# Reading the interface between a minibinder and a VOC domain-containing protein

The target is a VOC domain-containing protein, or possibly one domain of it. The binding site consists mostly of loops and strands, where nonpolar side chains lie among charged ones.

Target sequence: MIHHVQVACPAGSEARLRAFYSGTLGWTELDKPPLLAARGGCWFRVPGLGGPDGELHVGVEADFRPARKAHPAFVVDVDAVAAALAAAHHPVRWADPAEIPGRRRFHTFDPVGNRLEFLGTDPGATGRSSGT

Starting minibinder, 81 residues: NLKLVYSEELNKNPEEYQDVLVIDKDEGMYYDFAKQKFYKRKDGKFYEVLDEEGRQIDIDALFKFYDEDYEDEELEELLNQ

Co-folded model of the target and the binder:
């Protein structure tokens, strides 16, 4: 289990990050310890699916440039998250389901350009009883 | 070919626009998630990047650019100016 993932951001971007991670995704912002709060950035609780919650830490980095390939991937209710992003007019790119069979997933970017992946299974299809 | 349209909004803002994703700093390519627009910065000025028909470029072009298995010829042409 991963306790947290850290990504980076430019100084002064915290309001945009809060609007996205807390406002759009509904992730609760965590209080940073006082000694770390002066560094800027934001921490968020990532809800677990049937397990413990994780954390996303977004830290200020001088001369921030988003990575081209490196990104976190979150196991979520992928249809609920996609619906929340669509309601906010935030674009997503669904991956070809043949690439990783049994894994519905999509990519997006946070407001500062960190690539994000969201993935899950189709619990409605697998959890649906057909024993009638 | 892609169209470049001078962005009066971005070029008139005295606070400098800080809501852009840096796609390629050296080629001056940016994306704004709030406006859902691509920008090119050329000679210190911002230009909105549009397709040949003057419509907004789909964000899928950005995803395809970062996916090394596929190239978007329109975005690639702009980057290789």
């Amino acid at each position: 289990m991963i306790h947290h993932v850290q990504v980076a951001c430019p100084a002064g971007s915290e309001a945009r990050l809060r609007a996205f991670y807390s406002g759009t995704l509904g992730w609760t912002e965590l209080d940073k310890p006082p000694l770390l709060a002066a560094r800027g950035g934001c921490w968020f609780r990532v809800p677990g699916l049937g397990g413990p919650d994780g954390e996303l830490h977004v830290g200020v980095e001088a001369d921030f440039r988003p990575a081209r390939k490196a990104h976190p991937a979150f196991v979520v209710d992928v249809d609920a998250v996609a619906a929340a992003l669509a309601a906010a007019h935030h674009p997503v790119r669904w991956a070809d389901p043949a690439e990783i069979p049994g894994r519905r997933r999509f990519h997006t970017f946070d407001p500062v350009g960190n690539r994000l992946e969201f993935l899950g299974t189709d619990p409605g299809a697998t959890g649906r009883s057909s024993g009638t | 070919n892609l169209k470049l349209v001078y962005s009066e909004e971005l070029n008139k803002n005295p606070e400098e626009y800080q809501d852009v994703l840096v796609i390629d700093k050296d080629e001056g390519m940016y994306y704004d998630f709030a406006k859902q627009k691509f920008y090119k910065r050329k000679d210190g000025k911002f230009y909105e990047v549009l397709d040949e028909e003057g419509r907004q470029i789909d964000i899928d072009a950005l995803f395809k650019f970062y996916d090394e298995d596929y190239e978007d010829e329109e975005l690639e042409e702009l980057l290789n100016q």

Every structure described here, and every gain, loss or tie in binding, is computed rather than measured.

In the starting model, the binder's third helix lays Ile59, Leu62, Phe63 and Tyr66 across a target surface that includes Pro91 and Phe109. Binder Phe33 reaches the same area from a loop, and binder Leu21 rests on target Gly113. Binder Asp60 and Glu68 form salt bridges with target Arg93 and Lys69, respectively.

Each mutant is made from the incumbent, the best design so far, and compared with it. All swaps are in the binder.

## Mutant 1

What does Val20→Pro/Leu21→Phe do to binding?

Nothing notable; predicted binding holds steady. In the incumbent, loop residue Val20 grazes target Arg16, and Leu21, on the second strand, lies against target Gly113. Proline restricts the backbone and phenylalanine adds a rigid ring, but the mutant cannot be placed reliably, so their contacts are unknown. The starting design remains the incumbent.

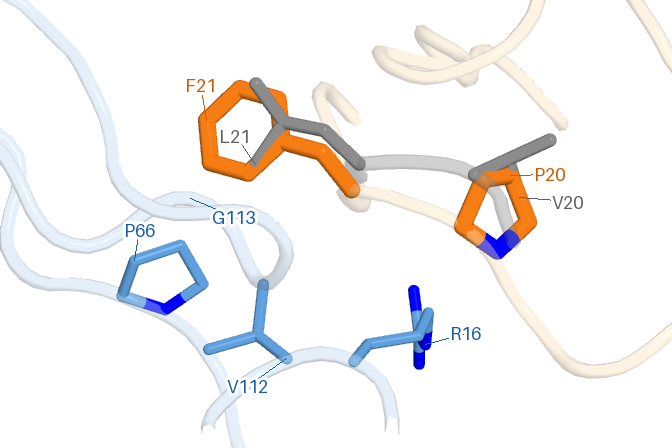
Val20→Pro/Leu21→Phe near target Arg16, Pro66, Val112 and Gly113, with old side chains in gray, new ones in orange and target residues in blue. Only one of the repeated predictions is pictured each time, with dashes for its possible hydrogen bonds; a bond that most other predictions lack is treated as absent in the text.

## Mutant 2

How does Phe65→Tyr fare against the target compared with the incumbent?

It is predicted to fare about equally. This third-helix position only brushes target Arg68, with or without the added hydroxyl. Elsewhere, the salt bridge from binder Asp60 to target Arg93 disappears at no evident cost. The swap is not kept.

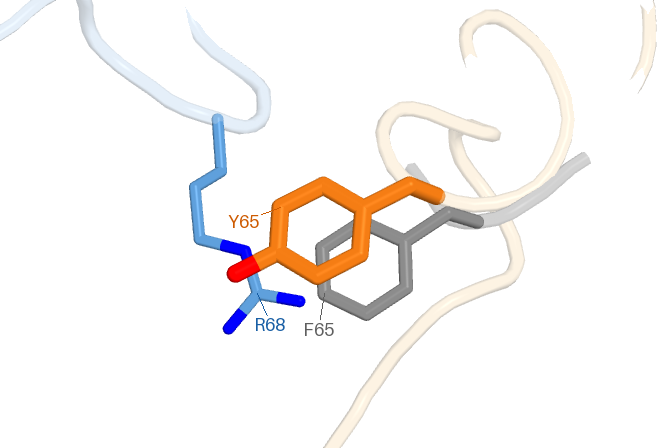
Phe65→Tyr beside target Arg68.

## Mutant 3

Does Gln36→Leu weaken or strengthen binding?

Neither; computed binding is steady. Gln36, on the fourth strand, hydrogen-bonds to the backbone of target His89, which a leucine side chain cannot do. The tie suggests that this bond is dispensable, although the mutant's position on the target is uncertain. Gln36 stays.

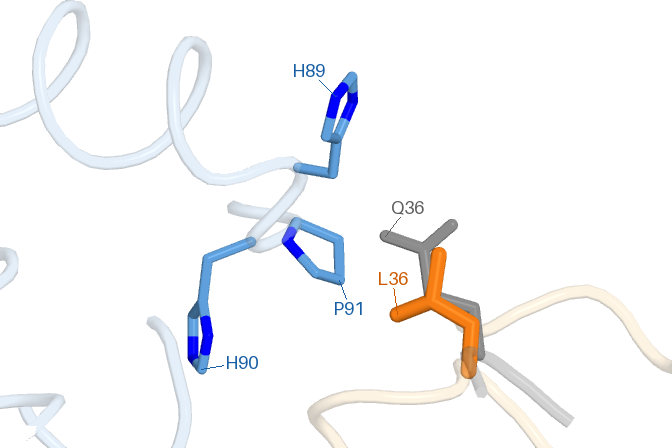
Gln36→Leu with target His89, His90 and Pro91.

## Mutant 4

What effect does Glu77→Asp have on binding?

None of note is predicted. The swap shortens an acidic side chain in the fourth helix, and neither version keeps contact with the target. A salt bridge appears elsewhere, between binder Asp67 and target Arg115, but the incumbent stands.

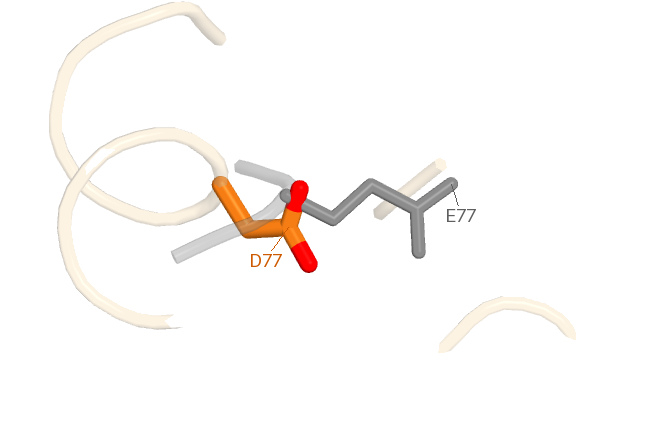
Glu77→Asp, with no target residue near enough to draw.

## Mutant 5

How does Val22→Ile/Lys64→Asp compare with the incumbent?

The two come out about level in the prediction. On the second strand, the larger Ile22 settles against target Pro66, which valine only skims. In the third helix, Asp64 replaces lysine's glancing contact with target Arg93 with a salt bridge. Binder Asp60 also gains a backbone hydrogen bond with that arginine, and binder Asp67 pairs with target Arg115. These favorable-looking contacts do not explain the tie, and neither swap is retained.

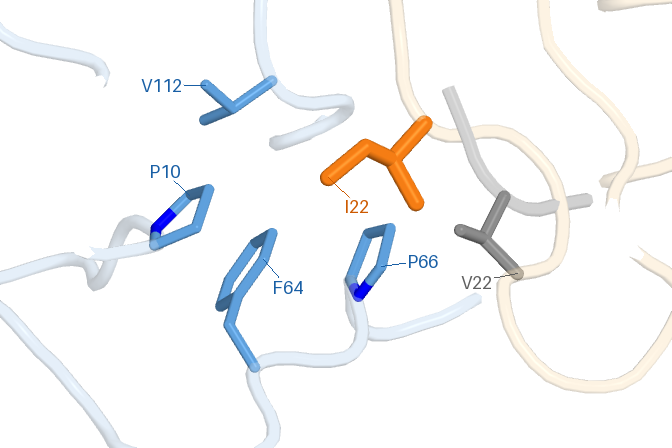
Val22→Ile among target Pro10, Phe64, Pro66 and Val112.

## Mutant 6

Is binding weaker or stronger with Phe65→Ile?

Neither, according to the model. The ring's light touch on target Arg68 gives way to a backbone hydrogen bond, and binder Asp67 again pairs with target Arg115. Since phenylalanine, tyrosine and isoleucine perform alike, this position seems tolerant of different bulky side chains. The incumbent is unchanged.

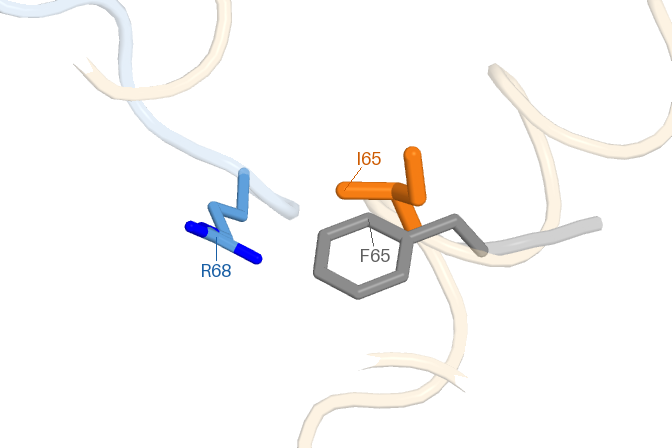
Phe65→Ile next to target Arg68.

## Mutant 7

What does Tyr31→Trp do to binding?

It weakens predicted binding. Tyr31, on the third strand, makes only marginal contact with target Pro91, and the tryptophan mutant has no dependable bound arrangement. The larger ring may crowd the interface or disturb the binder's own fold, but the contacts do not settle the cause. Tyr31 stays.

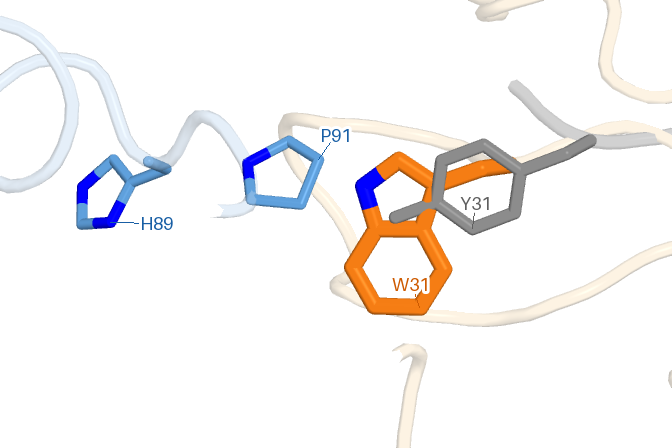
Tyr31→Trp near target His89 and Pro91.

## Mutant 8

How does Gln18→Glu/Phe63→Ser fare against the target?

It is predicted to fare worse than the incumbent. Gln18, in the second helix, has a backbone hydrogen bond with target Arg16, while Phe63, in the third, nestles against target Val92, Arg93, Thr108 and Phe109. The mutant's contacts cannot be assigned with confidence. Small, polar serine would probably leave that patch uncovered, though the new charge at position 18 could also contribute. Both swaps are dropped.

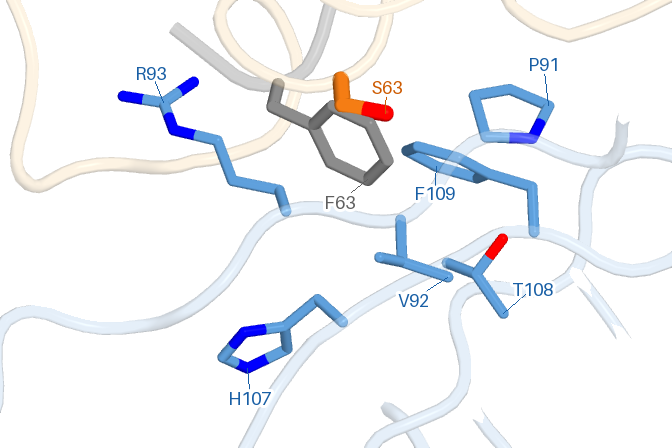
Phe63→Ser with target Pro91, Val92, Arg93, His107, Thr108 and Phe109.

## Mutant 9

Does Leu21→Met/Glu71→Gln weaken or strengthen binding?

It strengthens binding in the model. Where Leu21 meets only target Gly113, Met21 also reaches target Phe109 and Val112, plausibly because its longer, flexible chain can follow the nonpolar surface. Loop position 71 has no lasting target contact before or after.

Elsewhere, binder Val22 settles on target Pro66, binder Lys25 forms a salt bridge with target Asp63, and binder Tyr66 leans on target Arg115, while binder Gln36 loses its bond to target His89. Methionine looks the likelier contributor, but neither swap is tested alone. Both are carried into the new incumbent.

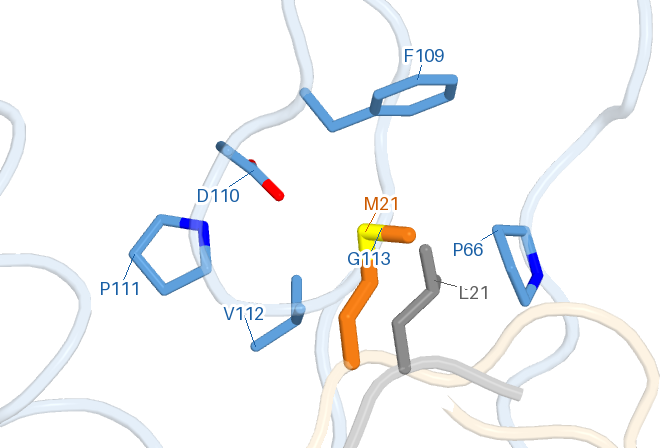
Leu21→Met with target Pro66 and the stretch from Phe109 to Gly113.

## Mutant 10

What happens to binding with Phe33→Tyr/Tyr70→Ala?

It is expected to weaken. Both positions lie in loops, with Phe33 against target His90 and Pro91, and Tyr70 against target Arg68. No trustworthy placement emerges for the mutant. A hydroxyl may be hard to accommodate at position 33, and alanine removes the ring at position 70, so either swap could be responsible. Neither is kept.

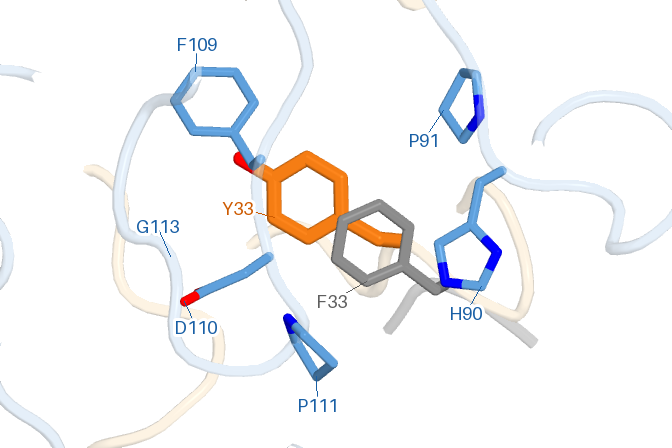
Phe33→Tyr near target His90, Pro91, Phe109 and Pro111.

## Mutant 11

How does Phe63→Met fare compared with the incumbent?

Far worse, by the prediction. The incumbent's ring fits against target Pro91, Val92, Arg93, Thr108 and Phe109, whereas the methionine mutant cannot be confidently positioned. Methionine is also hydrophobic, so this single swap suggests that the patch needs the breadth and rigidity of a ring as well. Phe63 stays.

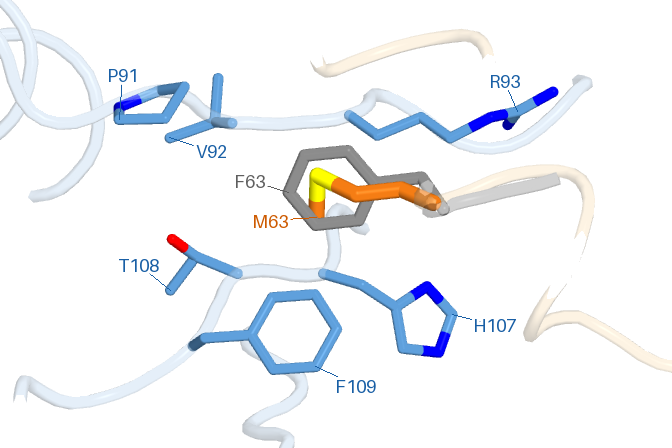
Phe63→Met beside target Pro91 to Arg93 and His107 to Phe109.

## Mutant 12

Does Lys25→Pro/Phe33→Tyr strengthen or weaken binding?

It weakens computed binding. In the incumbent, loop residue Lys25 pairs with target Asp63, and Phe33 lies on target His90 and Pro91; the mutant's bound geometry is unresolved. Proline cannot make the salt bridge and may distort the loop. Tyr33 now features in two losing mutants, which casts suspicion on it without isolating its effect. The incumbent holds.

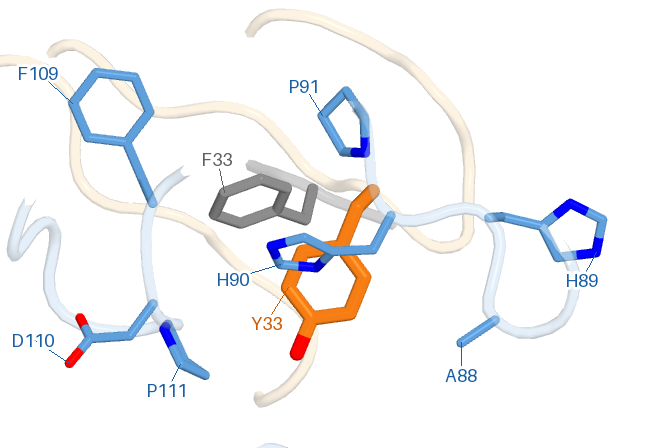
Phe33→Tyr with target Ala88 to Pro91 and Phe109 to Pro111.

## Mutant 13

What does Lys64→Glu do to binding?

It weakens modelled binding. Lys64 lies against target Arg93 despite their like charges, whereas glutamate hardly reaches it. Binder Asp60 also loses its salt bridge to that arginine, and binder Val22 its packing against target Pro66. Aspartate at position 64 is tolerated in mutant 5, alongside another swap and in an earlier design, so the lost contacts seem a better explanation than negative charge itself. Lys64 is retained.

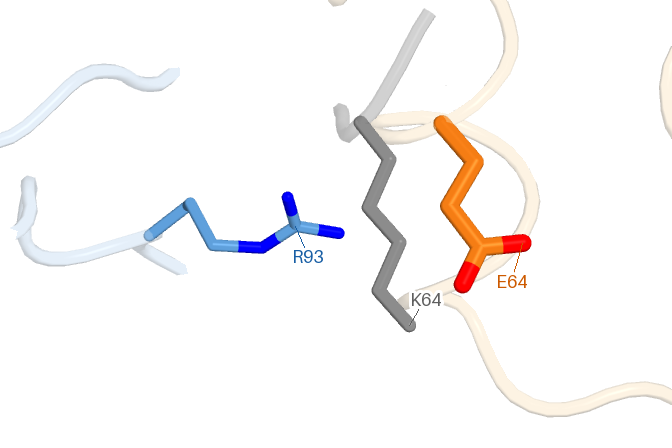
Lys64→Glu beside target Arg93.

## Mutant 14

How does Asp60→Arg measure up to the incumbent?

It is predicted to fare worse. Asp60, in the third helix, forms a salt bridge with target Arg93, and the mutant yields no reliable complex. That bridge vanishes harmlessly in mutant 2, so the trouble may come from putting a bulky positive side chain beside the target's arginine. Asp60 stays.

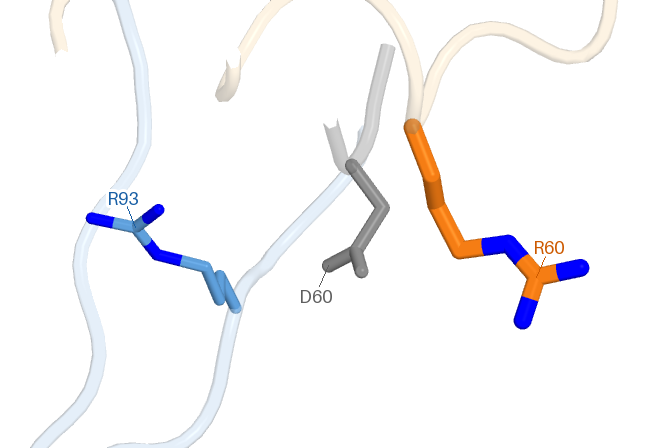
Asp60→Arg next to target Arg93.

## Mutant 15

Does Ala34→Lys weaken or strengthen binding?

It strengthens predicted binding by a wide margin. Neither alanine nor lysine holds a steady target contact at this loop position, so direct contacts do not explain the gain. An influence on the loop that carries binder Phe33 is conceivable but unproven. This mutant becomes the incumbent.

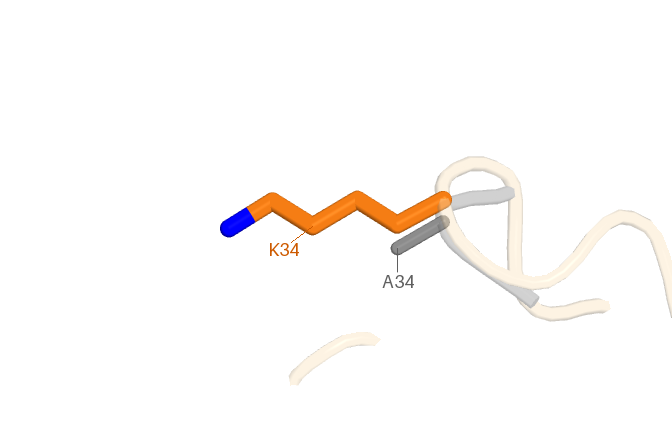
Ala34→Lys, with no target residue close enough to show.

## Mutant 16

What effect does Val20→Leu have on binding?

It strengthens binding in the model. The incumbent's Val20 has a backbone hydrogen bond with target Arg16, while Leu20 only brushes target Arg16 and Pro111. However, binder Asp19 now makes a backbone hydrogen bond with that arginine, and binder Met21 extends onto that proline. Leucine may therefore help by adjusting how its neighbors sit. The swap is carried forward.

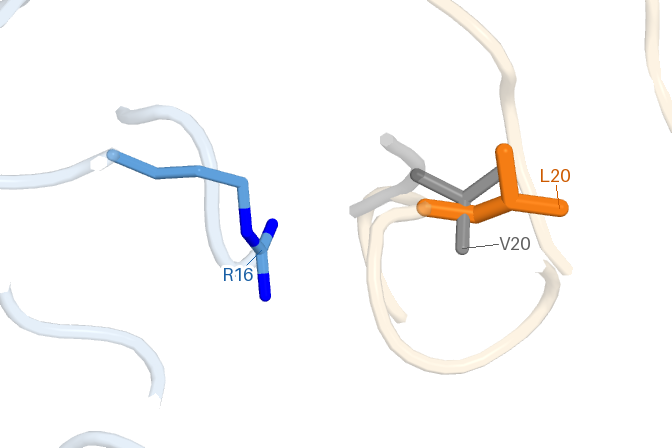
Val20→Leu near target Arg16.

## Mutant 17

How does Glu68→Ser fare compared with the incumbent?

About equally, in the prediction. Loop residue Glu68, which pairs with target Lys69 in the starting design, now only skims it, and serine makes no persistent contact. There is apparently little to lose here. The swap is not adopted.

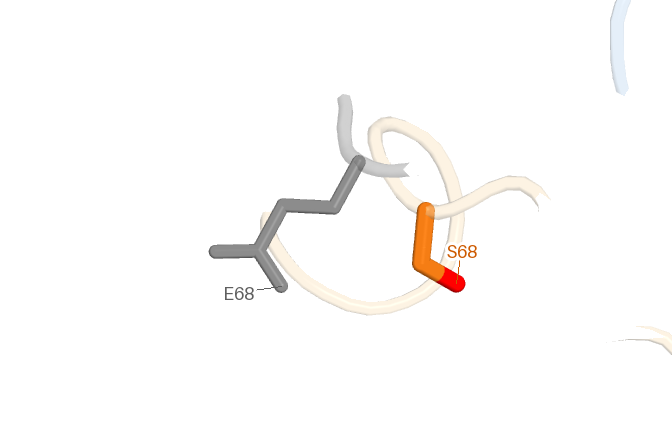
Glu68→Ser, with no target residue within drawing range.

## Mutant 18

Is binding stronger or weaker with Met29→Leu?

Neither; computed binding holds steady. The swap exchanges similarly sized nonpolar side chains on the third strand, and neither engages the target consistently. The incumbent remains.

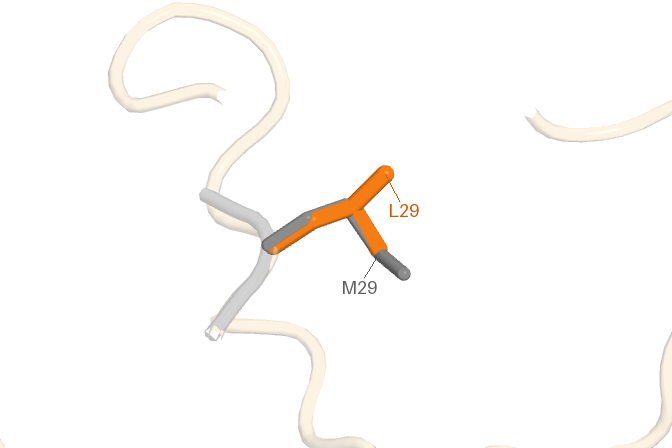
Met29→Leu, with no target residue near enough to appear.

## The best design and what the target wants

The best design is mutant 16, which carries Val20→Leu/Leu21→Met/Ala34→Lys/Glu71→Gln. It is predicted to bind far better than the starting design, and its interface is modelled with confidence.

Final sequence: NLKLVYSEELNKNPEEYQDLMVIDKDEGMYYDFKKQKFYKRKDGKFYEVLDEEGRQIDIDALFKFYDEDYQDEELEELLNQ

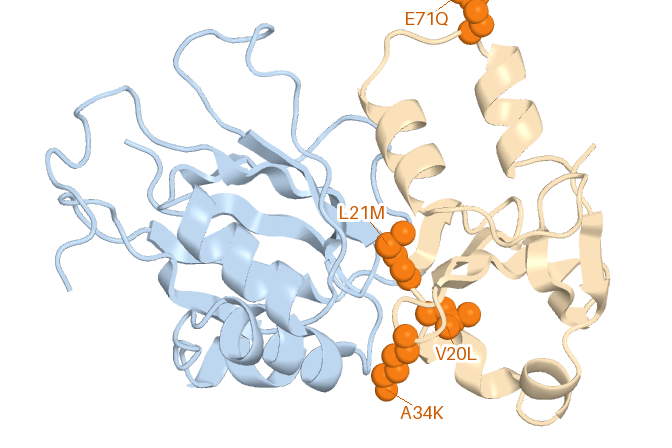
The whole final complex, with the target in pale blue, the binder in pale orange and the side chains that differ from the start as orange spheres.

The predictions favor a binder that covers the target surface around Pro91, Phe109 and Pro111 with nonpolar side chains. The clearest preference is for phenylalanine at binder position 63, supported by Phe33, Ile59, Leu62 and Tyr66. On the binder's second strand, flexible Met21 spreads over target Phe109 and Pro111 to Gly113, while binder Val22 meets target Phe64 and Pro66 and pairs its backbone with that of target Val112. Leucine at binder position 20 and lysine at 34 are each favored despite little or no direct contact.

Around this core, the favored design mostly matches opposite charges. Binder Asp60 and Asp67 engage target Arg93, with Asp67 also reaching target Arg115. Binder Asp24, Lys25 and Asp26 pair with target Arg68, Asp63 and Arg65, respectively. Binder Lys64 is the exception, preferred over glutamate even beside an arginine, and added salt bridges do not reliably improve predicted binding.

The predictions argue against removing the ring at binder position 63, and against arginine at 60, glutamate at 64 or tryptophan at 31. Tyrosine at 33 also looks unfavorable, although it appears only alongside other swaps.